# Reshaping a minibinder for a DUF3127 protein

The target was a bacterial DUF3127 domain-containing protein. Its binding site spanned several strands and neighboring loops, where aromatic side chains lay among charged ones.

Target sequence: MEVSGKVKKVFETQTFDSGFRKRELIVTTEEQYPQHISIEFLQDKVDLLNDIIEGAAVKVSINLRGREWTNPEGVTRYFNSIVGWRLEKMDGQSASAPADMPSVPPVDMSSDSKGEDFDDLPF

Starting minibinder, 71 residues: DEYMIFYWADKMAKVDPYYGVYFFIDEIGRAARSDRELYRLKRLGLRLFERYGPRAIRLLRREFRELLRRR

The two are predicted to dock like this:
């Protein structure tokens, strides 16, 4: 099962004292009504996101996970999760301009315009 | 896997911190093979639930005492 689209946000790795690690990726689908899909990468799979930037076109292989749980009052709730285990960049390695023809350099490829310095480095 | 207890507890706590606590207590009660393991898992749970505020911590401590009483 796969989700394709543009990277909207890459969250920092969250590490728990138990040793558990996870990292969230938001992918915006390219369809008539775009969907913002939250995908979690667990444990060593968090490293798949190390060089992923906002705006990149990606194809993410996912597993759906779900759990039911009944509280002490007898009310059952259902929880779903989208877990990523593979990621492919789709941002044009086969769509690069032909080498021999003059082409406009992709000047829009950088996301180096800083929004706020508060978000840039921790502290 | 033990890490899945913490994964689901955190996932549920984001929806409702009290659901996360109740789930966590149920899971560690089933998973722990000894009182030592149970106390270790409780300590790790307290660290997780710090992010959800003092009411979640108080509930965790209360439900853990009830878990011990029922054993």
């Amino acid at each position: 099962m796969e989700v394709s689209g543009k990277v909207k946000k890459v969250f920092e790795t969250q590490t728990f004292d138990s040793g558990f690690r996870k990292r969230e990726l938001i992918v915006t689908t390219e369809e008539q009504y775009p969907q913002h899909i939250s995908i979690e990468f667990l444990q060593d799979k968090v490293d798949l996101l190390n060089d992923i930037i906002e705006g990149a076109a990606v194809k993410v292989s996912i597993n759906l996970r779900g759990r039911e749980w009944t509280n002490p009052e007898g009310v059952t709730r259902y929880f779903n999760s989208i877990v990523g285990w593979r990621l492919e960049k789709m941002d044009g390695q086969s769509a690069s301009a032909p080498a021999d023809m003059p082409s406009v350099p992709p000047v829009d490829m950088s996301s180096d315009s800083k929004g706020e310095d508060f978000d840039d480095l921790p502290f | 896997d033990e890490y899945m207890i913490f994964y689901w507890a955190d996932k549920m706590a984001k929806v409702d911190p009290y659901y996360g606590v109740y789930f966590f207590i149920d899971e560690i009660g089933r998973a722990a093979r000894s009182d030592r393991e149970l106390y270790r898992l409780k300590r790790l749970g307290l660290r997780l639930f710090e992010r959800y505020g003092p009411r979640a911590i108080r509930l965790l401590r209360r439900e853990f005492r009830e878990l011990l009483r029922r054993r």

Nothing here was measured: every structure and outcome is a prediction. Each mutant was built on the working design, the best so far, and compared with it.

## Helix 1 and the target's strands

The first mutant combined F6Y, D10E, K11L and E27L, and ranked far lower than the start. It could not be placed reliably on the target. The leucines removed the charges behind two salt bridges, binder Lys11 to target Glu40 and binder Glu27 to target Arg67, a plausible cost, although no swap was isolated.

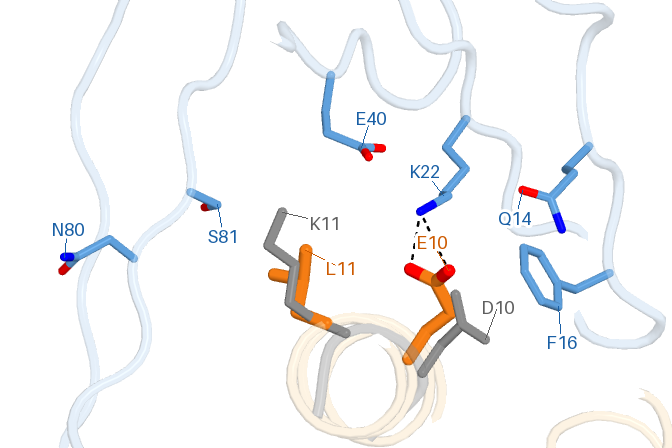
D10E and K11L near target Phe16, Lys22 and Glu40, with old side chains gray, new ones orange and target residues blue. Only one of the repeated predictions is pictured each time, with dashes for its possible hydrogen bonds; the description keeps to bonds found in a majority of the models.

With Y7P and F23I, predicted affinity fell sharply, and the binding mode became uncertain. Binder Tyr7 had lain against target Phe20, Lys22 and Leu42 and hydrogen-bonded to Glu40 and Ser81. Proline offers neither aromatic ring nor hydroxyl and tends to break helices. Losing binder Phe23 from target Arg67 and Trp69 may have added to the cost.

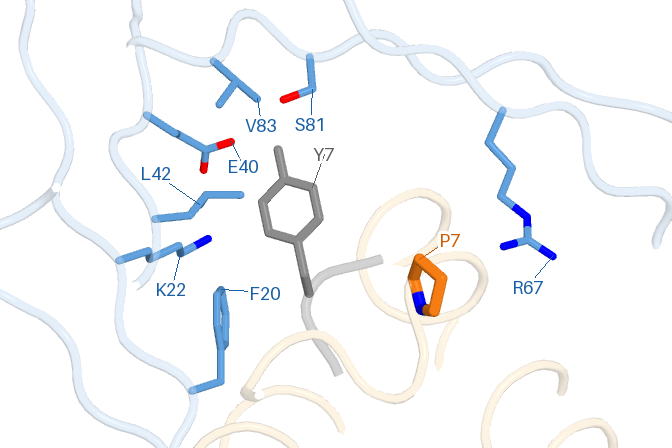
Y7P, overlaid on the earlier pose, among target Phe20, Glu40, Leu42 and Ser81.

The pair Y7W and W8N was computed to be highly unfavorable. No dependable complex emerged. Tryptophan lacks the hydroxyl of binder Tyr7, and asparagine is probably too small to cover target Arg65, Gly66, Arg67 and Phe79 as binder Trp8 had.

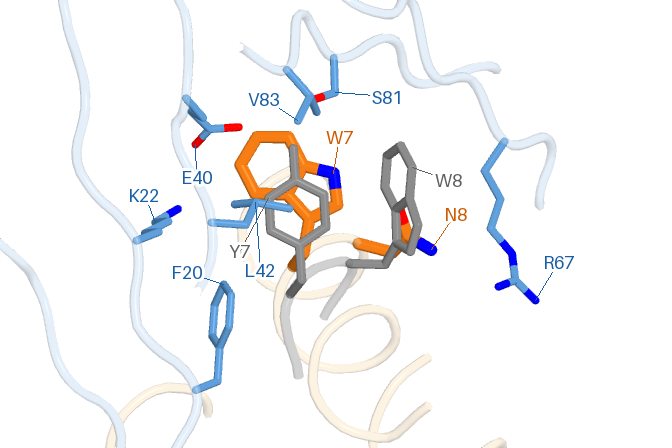
Y7W and W8N, overlaid on the earlier pose, beside target Phe20, Glu40, Arg67 and Ser81.

## The two ends of the interface

A mutant carrying V15E and Y19F ranked lower. Binder Val15, at the end of helix 1, had grazed target Phe79, and binder Tyr19, in helix 2, had rested on target Arg77. A charge beside the Phe79 ring may be costly, but the new model was too uncertain to show a cause.

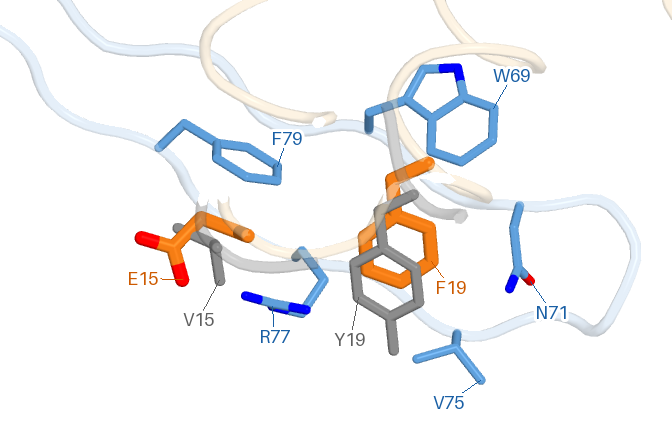
V15E and Y19F near target Trp69, Arg77 and Phe79.

With Y3N and Y18D, predicted affinity rose, and this mutant became the working design. Binder Asn3 kept contact with target Phe20 but left Gln43, while binder position 18 had no stable partner before or after. Elsewhere, binder Met4 reached target Phe20, binder Asp16 formed a salt bridge with target Arg77, and binder Tyr19 hydrogen-bonded to the backbone of target Trp69. Binder Arg51 left target Phe16. The benefit may have come from this broader resettling, and neither swap can claim it alone.

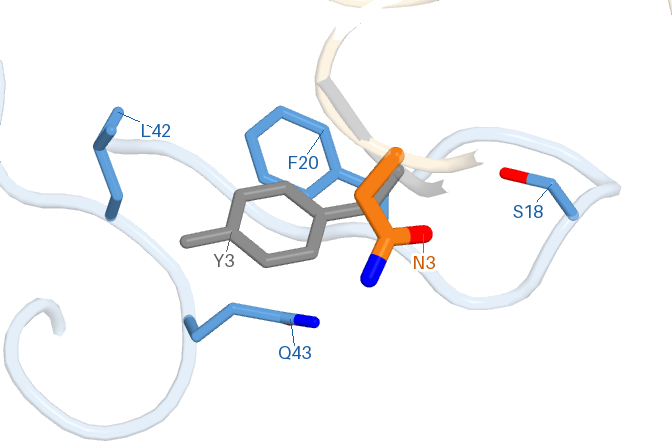
Y3N beside target Phe20 and Gln43.

Together, N3K, D10K, D16Q and D26I were predicted to destabilize the complex severely, leaving no trustworthy structure. Binder Asp10 had paired with target Lys22, so a lysine there probably turned attraction into repulsion. Binder Gln16 also lacked the charge to pair with target Arg77, and binder Ile26 could not repeat the aspartate's hydrogen bond to target Trp69.

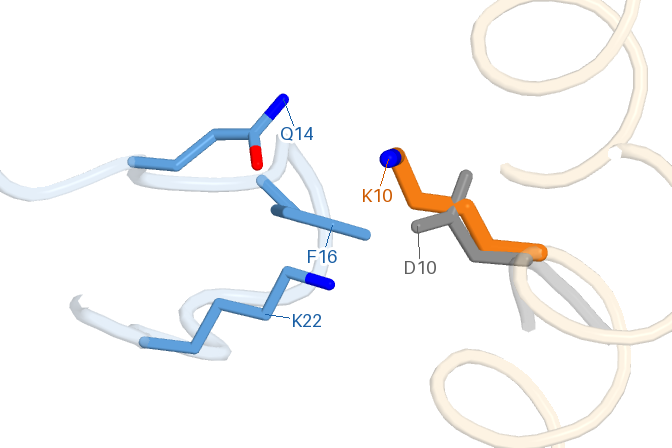
D10K with target Gln14, Phe16 and Lys22.

The combination of N3Y, M4F, R30E and P54A ranked much lower. Binder Tyr3 still met target Phe20, but binder Phe4 lay on target Leu121 and Phe123 instead. Neither Glu30 nor Ala54 of the binder held a contact. Removing binder Arg30 from beside the like-charged target Arg67 apparently could not offset losses elsewhere: the salt bridge to target Arg77 broke, and binder Tyr19 traded backbone hydrogen bonds at target Trp69 and Arg77 for a bond to Asn71.

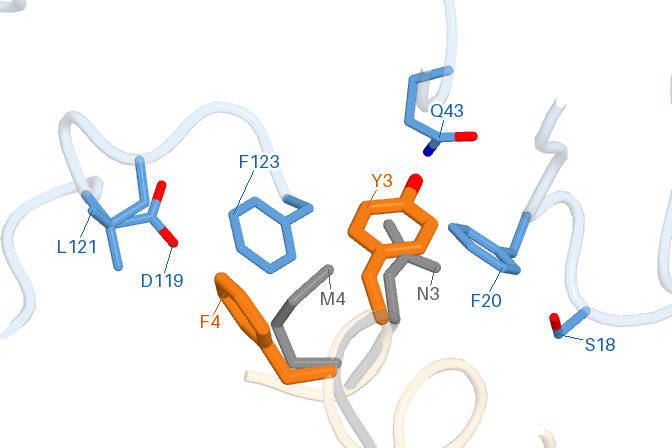
N3Y and M4F near target Phe20, Leu121 and Phe123, with the old binder overlaid on the new pose.

## Around target Trp69 and Phe79

Swapping in Y19F and R47Y left predicted affinity about level, and the working design stood. Binder Phe19 lost the tyrosine's hydrogen bonds to the target backbone but kept its ring against target Trp69, Asn71, Arg77 and Phe79. Binder Tyr47, in helix 3, touched target Asp17 without the former salt bridge, and binder Asp26 lost its hydrogen bond to target Trp69. These polar links seemed to add little, perhaps because water competes for them.

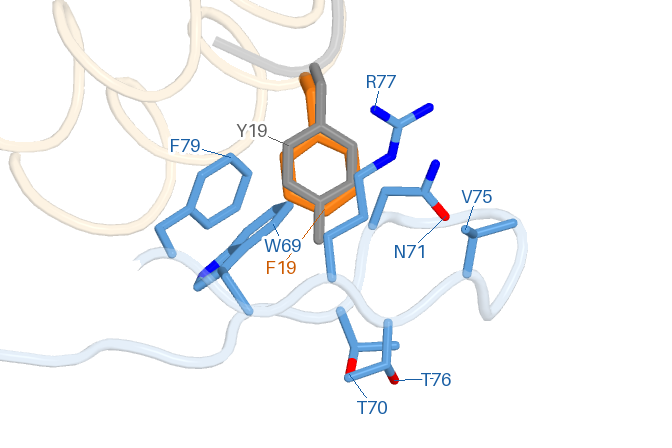
Y19F among target Trp69, Asn71, Arg77 and Phe79.

When N3Q, F6L, W8F and D16E were combined, predicted affinity fell steeply, and the binder's placement was unclear. Each swap kept the general chemistry but altered size. The smaller side chains may have loosened the fit of binder position 6 on target Ser18 and of position 8 on target Arg65, Arg67 and Phe79. The longer Gln3 and Glu16 of the binder may have sat awkwardly by target Phe20 and Arg77.

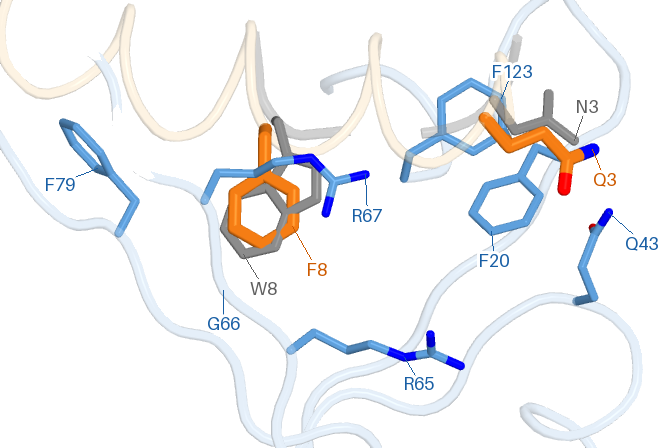
W8F and N3Q near target Phe20, Arg65, Arg67 and Phe79.

The set M12G, Y19L, D26E and R30Q was computed to be unfavorable. Binder Gly12 gave up the methionine's packing against target Arg67 and Phe79, and binder Leu19 reached only target Trp69 and Phe79. Binder Glu26 gained a salt bridge to target Arg67, but binder Asp16 lost its own to target Arg77, and binder Gln30 found no partner. Thinner packing probably outweighed the new polar contacts.

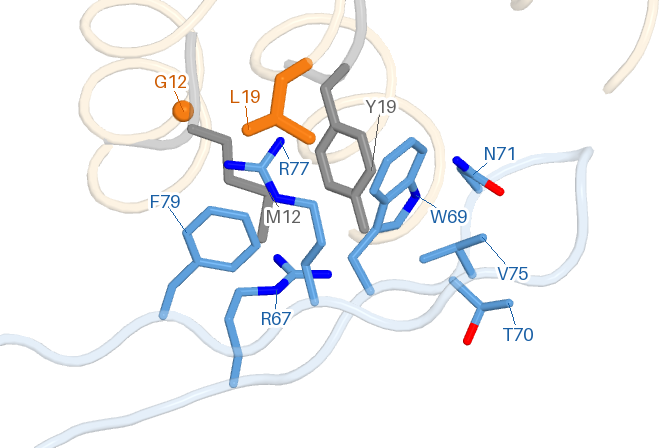
Y19L and M12G beside target Arg67, Trp69, Arg77 and Phe79.

The single swap D26Y was predicted to stabilize the complex and was carried forward. In helix 2, binder Tyr26 gave up the aspartate's hydrogen bond to target Trp69 but still lay against that residue, while binder Tyr19 added packing with target Val75. An aromatic ring probably suits the broad tryptophan surface better than a small, charged side chain does.

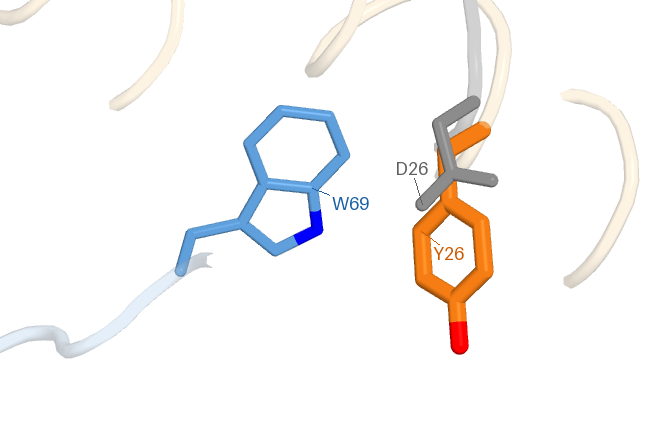
D26Y next to target Trp69.

Pairing D16Y with Y19F gave a mutant that ranked far lower. No reliable arrangement was found for it. Binder Asp16, in the loop between the first two helices, had paired with target Arg77, which a bulky, neutral tyrosine cannot do. Since Y19F had been tolerated alongside R47Y, D16Y was the likelier cause.

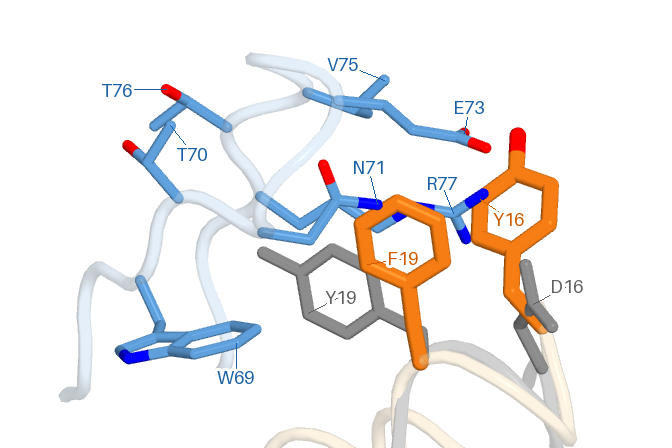
Y19F and D16Y, overlaid on the earlier pose, near target Trp69, Val75 and Arg77.

On its own, Y19F made no real difference to predicted affinity and was not adopted. Binder Phe19 covered the same target residues as the tyrosine, without the hydrogen bonds to the backbone of target Trp69, Val75 and Arg77. This isolated swap suggested that the ring supplied most of the position's value.

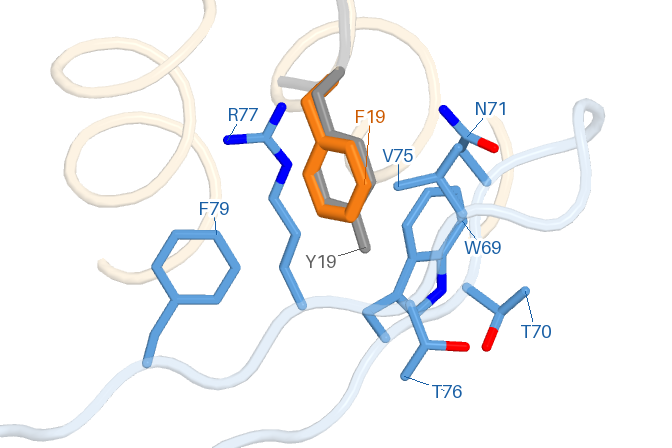
Y19F with target Trp69, Asn71, Val75, Arg77 and Phe79.

M12T with L44G was computed to be strongly unfavorable. Binder Thr12 still touched target Phe79, but binder Gly44 only brushed target Asp17, where the leucine had covered both Asp17 and Ser18. Helix 2 lost packing with target Val75 and Pro72, although the start of helix 1 gained contacts. Threonine and glycine also suit helices less well than the residues they replaced, which may have compounded the lost packing.

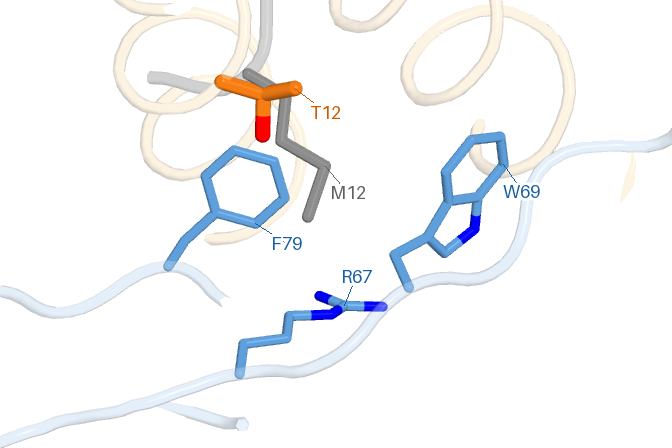
M12T near target Arg67, Trp69 and Phe79.

The swaps V15W and Y19M were predicted to destabilize the complex greatly. Binder Trp15 extended from target Phe79 onto Arg77, and the salt bridge from binder Asp16 to that arginine disappeared, perhaps crowded out. Binder Met19 lost the backbone hydrogen bonds and no longer reached target Asn71 or Val75, so a flexible chain may have been a poor substitute for a ring.

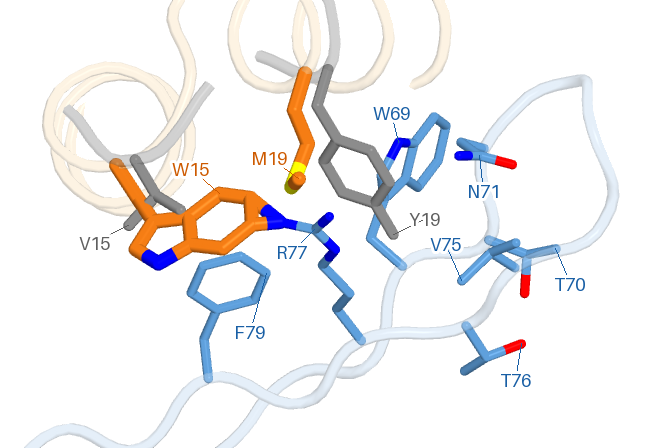
Y19M and V15W among target Trp69, Asn71, Arg77 and Phe79.

## Helices 1 and 2 and the binder's loops

A mutant with D1S, Y19F, G20A and Y52F ranked higher and became the working design. Binder Ser1 lightly touched target Asp119 and Asp120, where the aspartate had made no lasting contact, and binder Phe19 stayed against target Trp69, Asn71, Arg77 and Phe79. Binder positions 20 and 52 had no stable partner before or after. Binder Met4 moved from target Phe20 to Leu121, and binder Asp10 gained a hydrogen bond to target Gln14. Removing a negative charge near two aspartates may have helped, as may alanine's steadying of helix 2, but these effects were not separated.

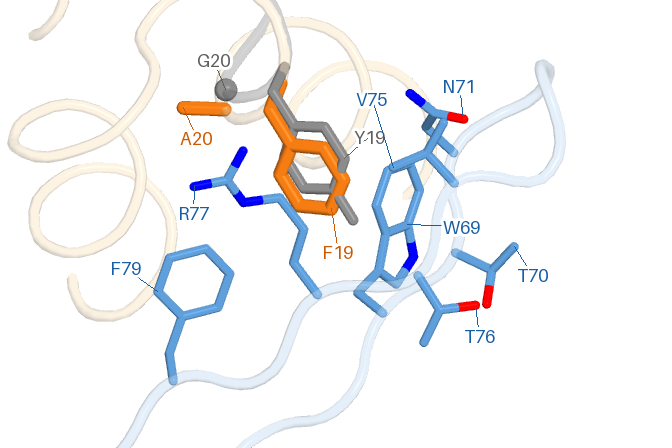
Y19F and G20A near target Trp69, Asn71, Arg77 and Phe79.

After Y7R and R51H, predicted affinity fell a long way, and the complex could not be modelled with confidence. Binder Arg51 had only skimmed target Gln14, so losing the well-connected binder Tyr7 probably mattered more. Arginine might in principle pair with target Glu40, but it would also bring a positive charge near target Lys22 and remove the ring from target Phe20 and Leu42.

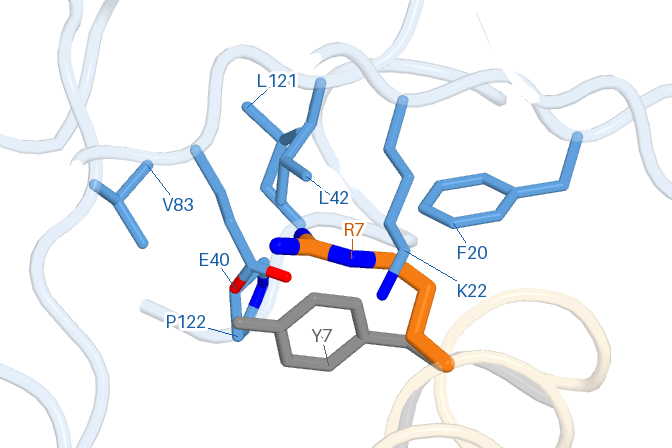
Y7R, overlaid on the earlier pose, among target Phe20, Lys22, Glu40 and Leu42.

The double swap M12Y and Y22L ranked lower. Binder Tyr12 reached target Arg67 as well as Phe79, but binder Phe19 lost its contact with Phe79, possibly displaced by the larger neighbor. Binder Leu22 kept target Trp69 while losing Pro72. Added bulk in one place apparently did not repay these losses.

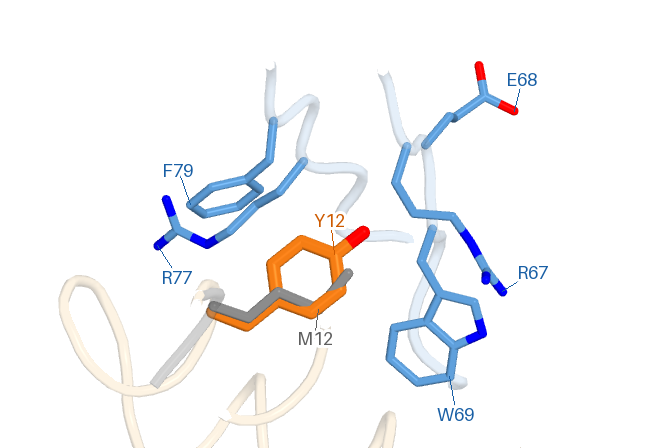
M12Y beside target Arg67, Trp69 and Phe79.

Combining D16R, F19L, F23L and R51H was computed to be very unfavorable, with no credible binding mode. Arginine at binder position 16 would face target Arg77 with a like charge. The leucines removed two rings that had rested on target Trp69. Either change could explain the result, whereas binder Arg51 had little contact to lose.

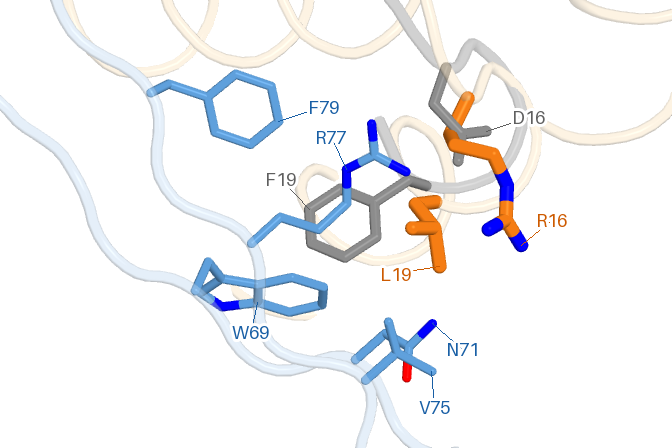
D16R and F19L, overlaid on the earlier pose, near target Trp69, Arg77 and Phe79.

## The whole interface

The best design overall carried D1S, Y3N, Y18D, Y19F, G20A, D26Y and Y52F. It ranked far higher than the start, and its interface was predicted with confidence.

Final sequence: SENMIFYWADKMAKVDPDFAVYFFIYEIGRAARSDRELYRLKRLGLRLFERFGPRAIRLLRREFRELLRRR

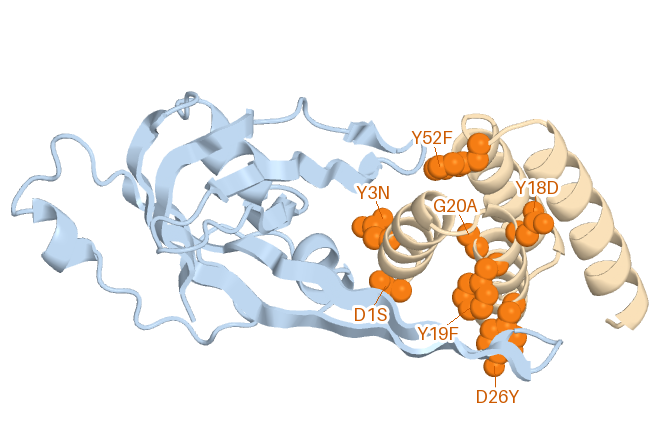
The final complex, with the target pale blue, the binder pale orange and side chains that differ from the start as orange spheres.

The predictions favored a binder built around two aromatic groups. In helix 1, binder Tyr7 lay on target Phe20 and Leu42 and hydrogen-bonded to Glu40 and Ser81, while binder Trp8 covered target Arg65 through Arg67 and Phe79. In helix 2, binder Phe19, Tyr22, Phe23 and Tyr26 gathered around target Trp69. Single swaps gave the clearest evidence: tyrosine outranked aspartate at position 26, and phenylalanine and tyrosine served about equally at 19.

Around these rings, the favored designs kept medium-sized nonpolar side chains, with binder Met12 and Val15 on target Phe79 and binder Leu44 on target Asp17 and Ser18. They also matched charges: binder Asp10, Asp16 and Glu27 faced target Lys22, Arg77 and Arg67, and binder Lys11 faced target Glu40.

The predictions argued against replacing binder Tyr7 or Trp8, removing the negative charge at 10 or 16, giving up the rings at 19, 22 or 23, or putting glycine at 12 or 44. Those changes were made only alongside other swaps, so each warning remains an inference.